How can a small protein hold on to a surface that mixes an exposed strand edge, greasy helical side chains and scattered charges? That is the chemical problem at this site on the endoribonuclease YbeY from an Opitutae bacterium. All structures and binding effects here are computed, not measured.

Target sequence: MREPPSKLRLAISNRCDRLSFRDPEVMLFFHALFAAKTTVLHGDLSIVFLDDAEISDLHGRFLKEPIPTDVITFPGDAQEGFAGEICVSAETAWRESEERNIPFSRELCLYLAHGWLHLNGYDDCDEMDRLTMREAETEVLASAEKKGPLPAFSFS

Starting binder, 66 residues: MKKKIEYVLTAKMRGGEYTEMEQEVSRDDLEDILEVAEQFKELVKELKEKGDKIVIEDIEIKEREK

Modelled complex:
Amino acid sequence: MREPPSKLRLAISNRCDRLSFRDPEVMLFFHALFAAKTTVLHGDLSIVFLDDAEISDLHGRFLKEPIPTDVITFPGDAQEGFAGEICVSAETAWRESEERNIPFSRELCLYLAHGWLHLNGYDDCDEMDRLTMREAETEVLASAEKKGPLPAFSFS
Amino acid sequence: MKKKIEYVLTAKMRGGEYTEMEQEVSRDDLEDILEVAEQFKELVKELKEKGDKIVIEDIEIKEREK
């Protein structure tokens, strides 16, 4: 039995002035995630890069905890053709990458992969779910790196 | 009342028969969206030179009211 073609429409918003990247590289990255772990997502997928202040505001308004966080996901609505929204703090990724002495692009791509997996039904509420999420993150990032270098993000 | 406009680039990416992704990018300035178009043009050239299976096509720019 043959499934119909899956389609995503990616919209990227950079609201973090210190962050720069090349838009097609992010598109390639999500295409690799889509090819590796496509399940139920179709329609419009929104990616938003924020600083700590803006993501803290979102966290407080919608989750009632106005503290910085790395990733916030908003679930989609199939009836509206909405696949969901992934909001990440580039400032948090920069800080974590500097503290851990790891590449900034890898940390930020991890946040994007985490959000992607959440929208695809993964969770991290308890220890078993967190282990499953970490394994999935490792797998999808490795798959994306097989197809090409991760997006070259820079933070100034 | 004067309305503001933005410039919108759309592009399609395919990696096989059953996977298709579109990207939409918007900018307030024409020069900024043309830079995005150049980024796509450079990637298209790189993919073709490598013989990559991934294809980027249908790159369009249009105006939209905000």
């Amino acid at each position: 039995m043959r499934e119909p073609p899956s389609k995503l429409r990616l919209a990227i918003s950079n609201r973090c002035d210190r962050l720069s990247f090349r838009d097609p590289e992010v598109m390639l990255f999500f295409h690799a995630l889509f090819a590796a772990k496509t399940t139920v997502l179709h329609g419009d997928l929104s990616i938003v890069f924020l600083d700590d202040a803006e993501i803290s505001d979102l966290h407080g308004r919608f989750l009632k905890e106005p503290i910085p966080t790395d990733v916030i996901t908003f679930p989609g609505d199939a009836q509206e053709g909405f696949a969901g929204e992934i909001c990440v703090s580039a400032e948090t990724a920069w800080r974590e990458s500097e503290e851990r002495n790891i590449p900034f692009s890898r940390e930020l791509c991890l946040y994007l992969a985490h959000g992607w997996l959440h929208l695809n039904g993964y969770d991290d509420c308890d220890e078993m779910d967190r282990l499953t999420m970490r394994e999935a993150e490792t797998e999808v990032l490795a798959s994306a790196e097989k197809k090409g270098p991760l997006p070259a993000f820079s933070f100034s | 009342m004067k309305k503001k406009i933005e410039y919108v680039l759309t592009a399609k990416m395919r990696g096989g028969e059953y996977t298709e992704m579109e990207q939409e990018v918007s900018r307030d300035d024409l020069e900024d969206i043309l830079e995005v178009a150049e980024q796509f043009k450079e990637l298209v050239k790189e993919l073709k030179e490598k013989g990559d299976k991934i294809v980027i096509e249908d790159i369009e720019i249009k105006e939209r009211e905000k």

## Round 1

What does Leu43Ile do in the binder's helix?

Result: The modelled interaction is about the same, and leucine stays. Isoleucine keeps the contact with the target's Pro24 and adds Arg22 and Leu28, so either hydrophobic shape seems to fit.

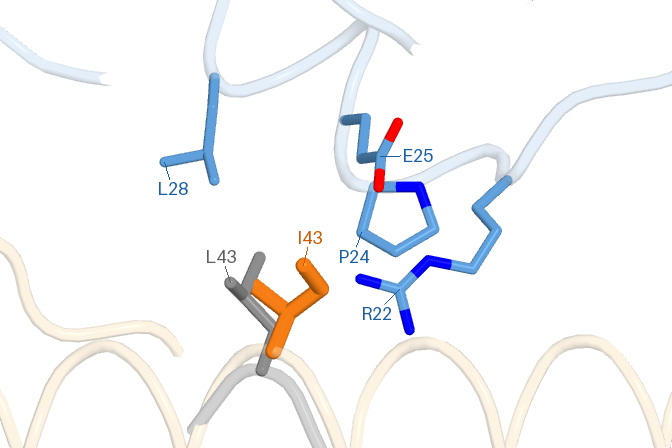
Leu43Ile near the target's Arg22, Pro24 and Leu28, with the old side chain gray, the new one orange and target residues blue. In every panel, a dashed line is a polar contact in that particular model; only those that persist from model to model count as bonds in the text.

## Round 2

How does Met13Phe fare in the binder's first strand?

Result: The modelled interaction gets weaker. Methionine lies against the target's Met27, Leu28 and His31. The rigid ring loses His31 and may be too bulky here.

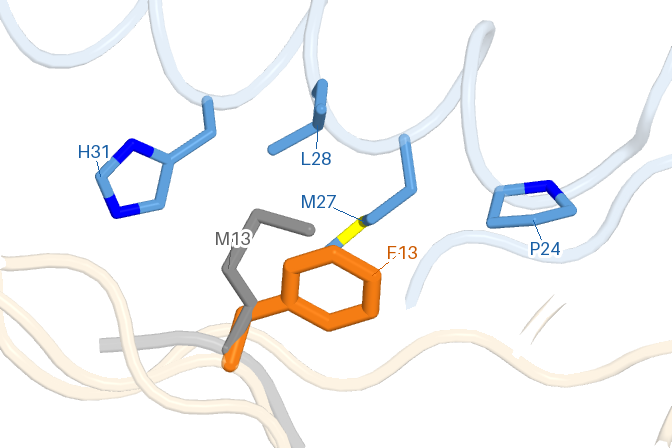
Met13Phe beside the target's Met27, Leu28 and His31.

## Round 3

What follows from Leu43Asp in the helix?

Result: This is expected to be a much weaker binder. No reliable bound arrangement emerges, probably because a charge replaces the hydrocarbon covering the target's Pro24.

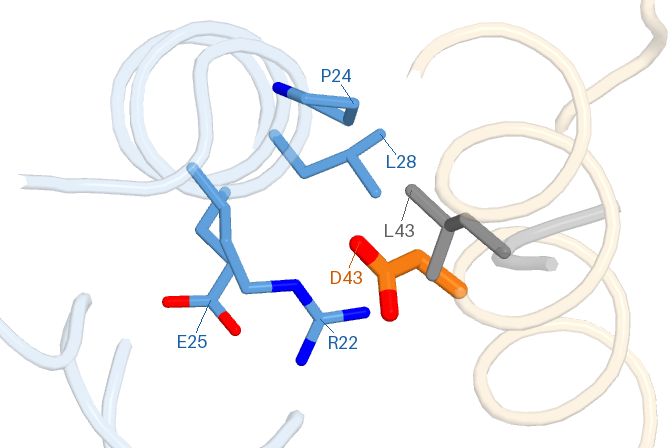
Leu43Asp near the target's Pro24 and Leu28.

## Round 4

What does Glu20Pro do in the binder's second strand?

Result: Predicted binding weakens. Glu20 forms backbone hydrogen bonds with the target's Ser6 and Leu8, while proline only grazes them. Its missing amide hydrogen likely hinders strand pairing.

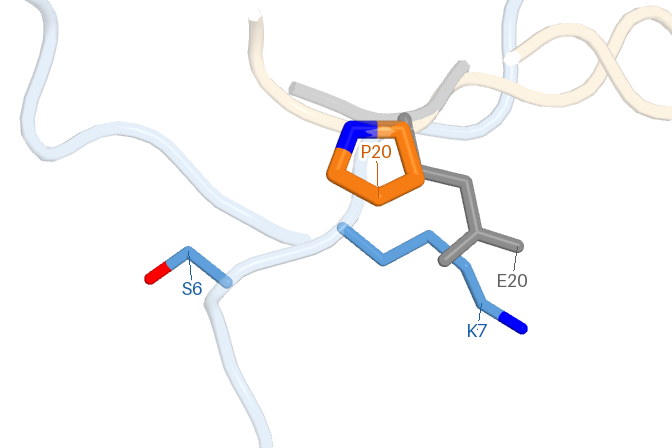
Glu20Pro beside the target's Ser6 and Lys7.

## Round 5

What about Glu17Met, in a binder loop?

Result: The modelled interaction is essentially unchanged, and glutamate stays. Neither side chain holds a lasting contact with the target.

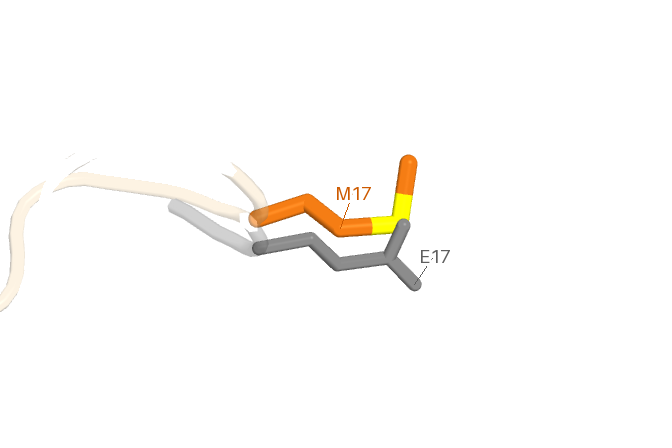
Glu17Met, with no target residue close enough to draw.

## Round 6

How does Gln39Ile affect the helix's contacts?

Result: The modelled interaction gets much weaker. Both residues touch the target's Arg22 and Pro24, but only glutamine hydrogen-bonds to its Asp23 backbone. That bond appears to be an anchor.

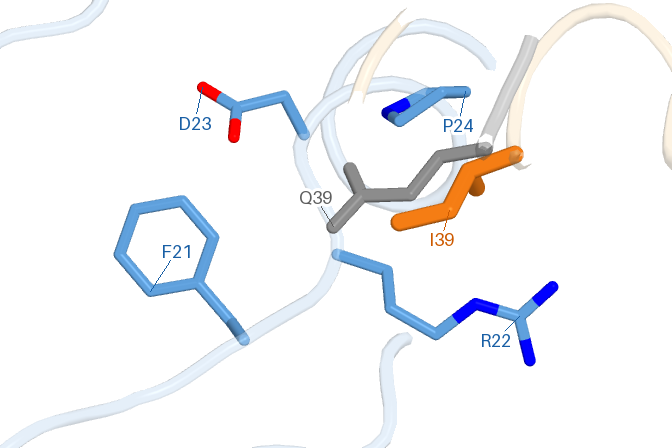
Gln39Ile beside the target's Arg22, Asp23 and Pro24.

## Round 7

What happens with Glu20Lys in the second strand?

Result: A weaker binder is expected. Lysine rests against the target's Pro5 and, like proline, loses the backbone bonds to Ser6 and Leu8, the likely shared cost. A new salt bridge from the binder's Glu22 to the target's Lys7 does not compensate.

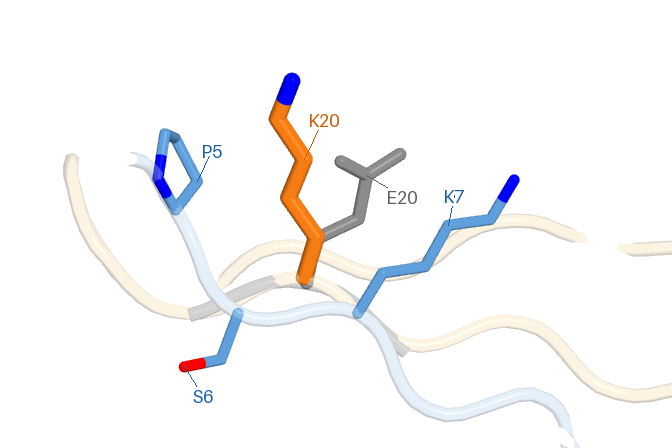
Glu20Lys near the target's Pro5, Ser6 and Lys7.

## Round 8

What does Tyr18Gly do, earlier in that strand?

Result: The modelled interaction gets stronger, making this the best design so far. Glycine gives up tyrosine's contact with the target's Arg2 and backbone bond to Ser6. The binder's Thr19 now meets the target's His31, so added flexibility may let the strand settle against the target helix.

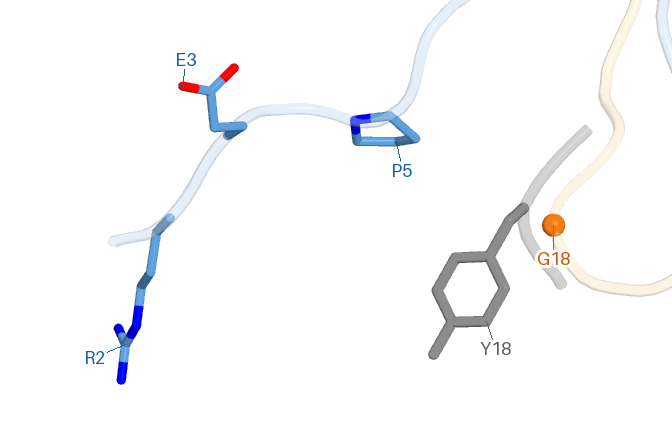
Tyr18Gly near the target's Arg2, Glu3 and Pro5.

## Round 9

How does Glu42Pro fare in the binder's helix?

Result: Predicted binding is far weaker. The salt bridge to the target's Arg22 disappears, and the binder's Leu43 leaves the target's Pro24. Proline probably also distorts the helix.

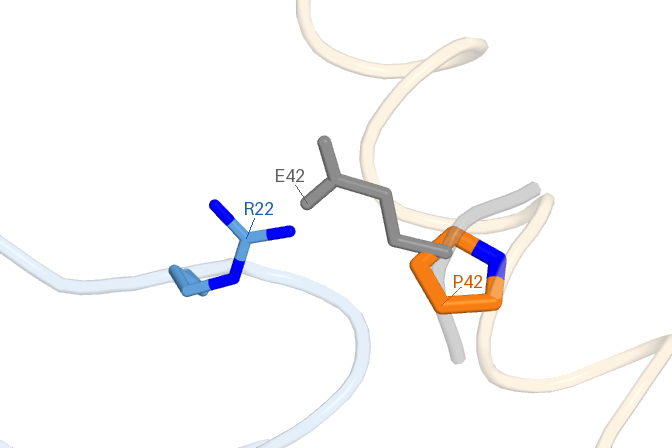
Glu42Pro beside the target's Arg22.

## Round 10

What comes of Gly15Leu in the first strand?

Result: The modelled interaction gets much weaker. Leucine presses on the target's His31, which glycine only brushes, but the binder's Met13 and Thr19 both lose that histidine. The added bulk seems to push them away.

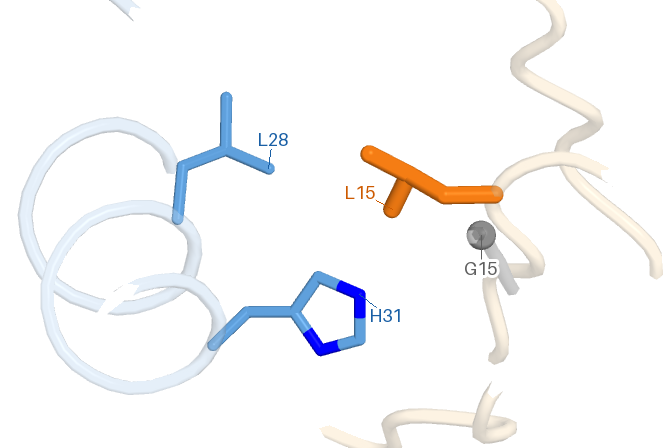
Gly15Leu near the target's Leu28 and His31.

## Round 11

What is the effect of Arg27Phe in the second strand?

Result: This is expected to be a weaker binder. Arginine forms a salt bridge with the target's Asp23, whereas phenylalanine finds no steady partner. The charge pairing evidently helps.

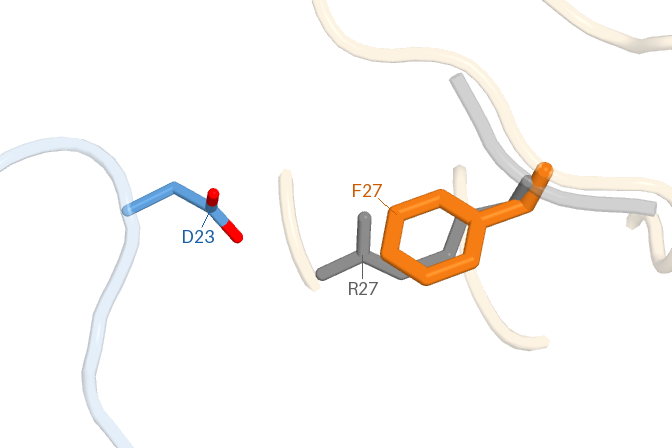
Arg27Phe near the target's Asp23.

## Round 12

What does Met21Phe do in the middle of that strand?

Result: Modelled binding becomes far weaker. Methionine reaches the target's Leu8, Met27, Phe30, His31 and Phe34, while the ring keeps only the last two. The binder's Gln39 also loses its hydrogen bond, suggesting that a poor fit shifts the whole interface.

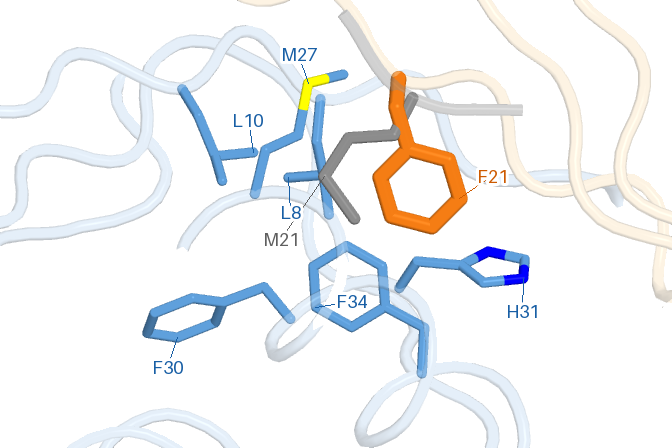
Met21Phe among the target's Leu8, Met27, Phe30, His31 and Phe34.

## Round 13

And Gln23Phe, two residues along?

Result: A stronger binder is expected, and it becomes the best design so far. Phenylalanine gives up a hydrogen bond to the target's Asp23 backbone, keeps Met27 and packs against Leu10, Ile12 and Asp23. The ring appears to fill a largely greasy space, and the binder's Glu24 gains backbone pairing with the target's Ile12.

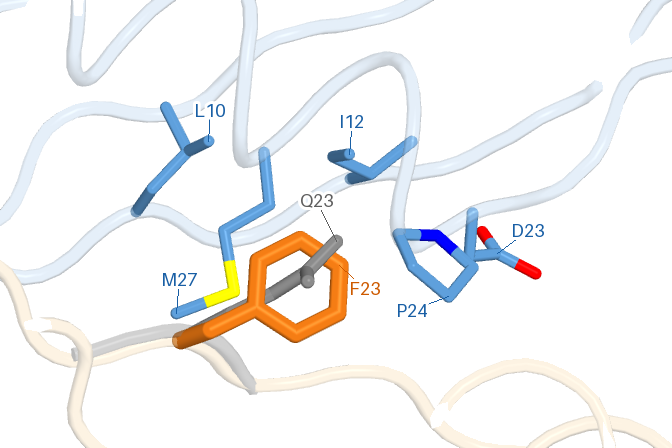
Gln23Phe among the target's Leu10, Ile12, Asp23 and Met27.

## Round 14

How does Phe40Gln fare in the helix?

Result: The modelled interaction gets much weaker, with no dependable placement on the target. Phenylalanine covers the target's Pro24 and Met27, a nonpolar patch that an amide probably suits poorly.

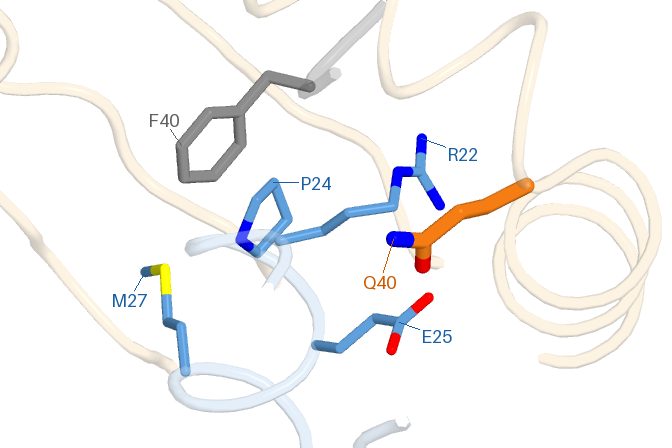
Phe40Gln laid onto the earlier design's pose, near the target's Pro24 and Met27.

## Round 15

What do Met13Ile in the first strand and Asp52Ser in a loop do together?

Result: The modelled interaction gets stronger, and both changes join the best design so far. Isoleucine keeps methionine's contacts with the target's Met27, Leu28 and His31, while position 52 has no steady partner either way. Elsewhere, the binder's Glu17 gains a salt bridge to the target's Lys147, and its Leu43 reaches the target's Leu28. Neither change can be credited alone.

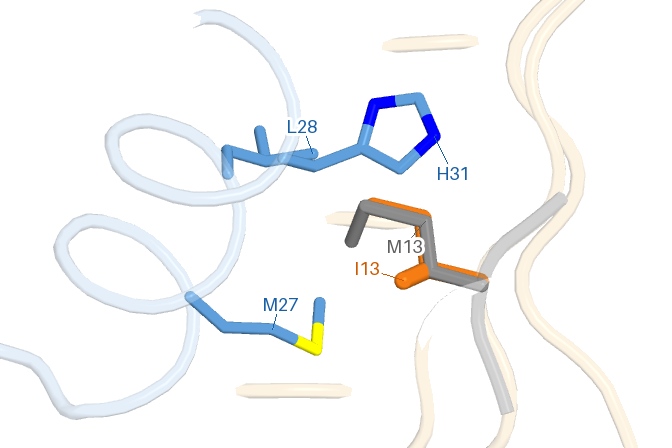
Met13Ile beside the target's Met27, Leu28 and His31.

## Round 16

What about Lys48Asn in the helix?

Result: Predicted binding weakens. Neither residue makes steady target contact. The binder's Ile13 loses the target's Met27 and Leu28, and its Gly15 loses a hydrogen bond to the target's His31, but the contacts do not explain why.

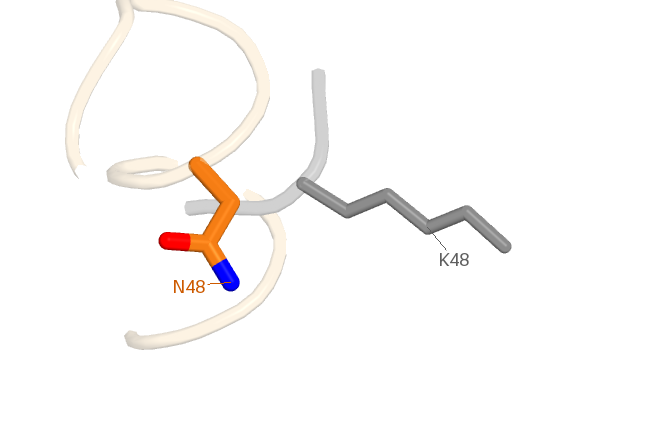
Lys48Asn, with the old binder laid onto the new pose and no target residue close enough to draw.

## The overall best design

The design from round 15 carries Met13Ile, Tyr18Gly, Gln23Phe and Asp52Ser. It is expected to be a much stronger binder than the starting design.

Its sequence: MKKKIEYVLTAKIRGGEGTEMEFEVSRDDLEDILEVAEQFKELVKELKEKGSKIVIEDIEIKEREK

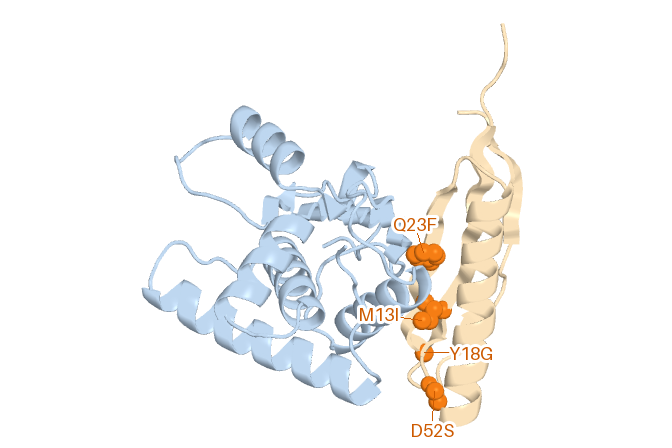
The whole final complex, with the target pale blue, the binder pale orange and side chains that differ from the start as orange spheres.

## What does this target want?

The predictions favor a binder strand whose backbone, at Glu22 and Glu24, pairs with the target's Leu8, Leu10 and Ile12. From that strand, a flexible Met21 and an aromatic Phe23 fill the hydrophobic space between the target's strand and helix. The binder's Ile13, Phe40 and Leu43 cover the target's Pro24, Met27 and Leu28.

Around this core, the predictions favor polar anchors: the binder's Gln39 bonding to the target's Asp23 backbone, and its Arg27 pairing with that residue's charge. Glycine is preferred at binder positions 15 and 18.

They disfavor phenylalanine at binder positions 13, 21 and 27, bulk at 15, polar replacements at 40 and 43, and proline or lysine at 20. Glu42 and Lys48 are also better kept than changed to proline and asparagine, respectively.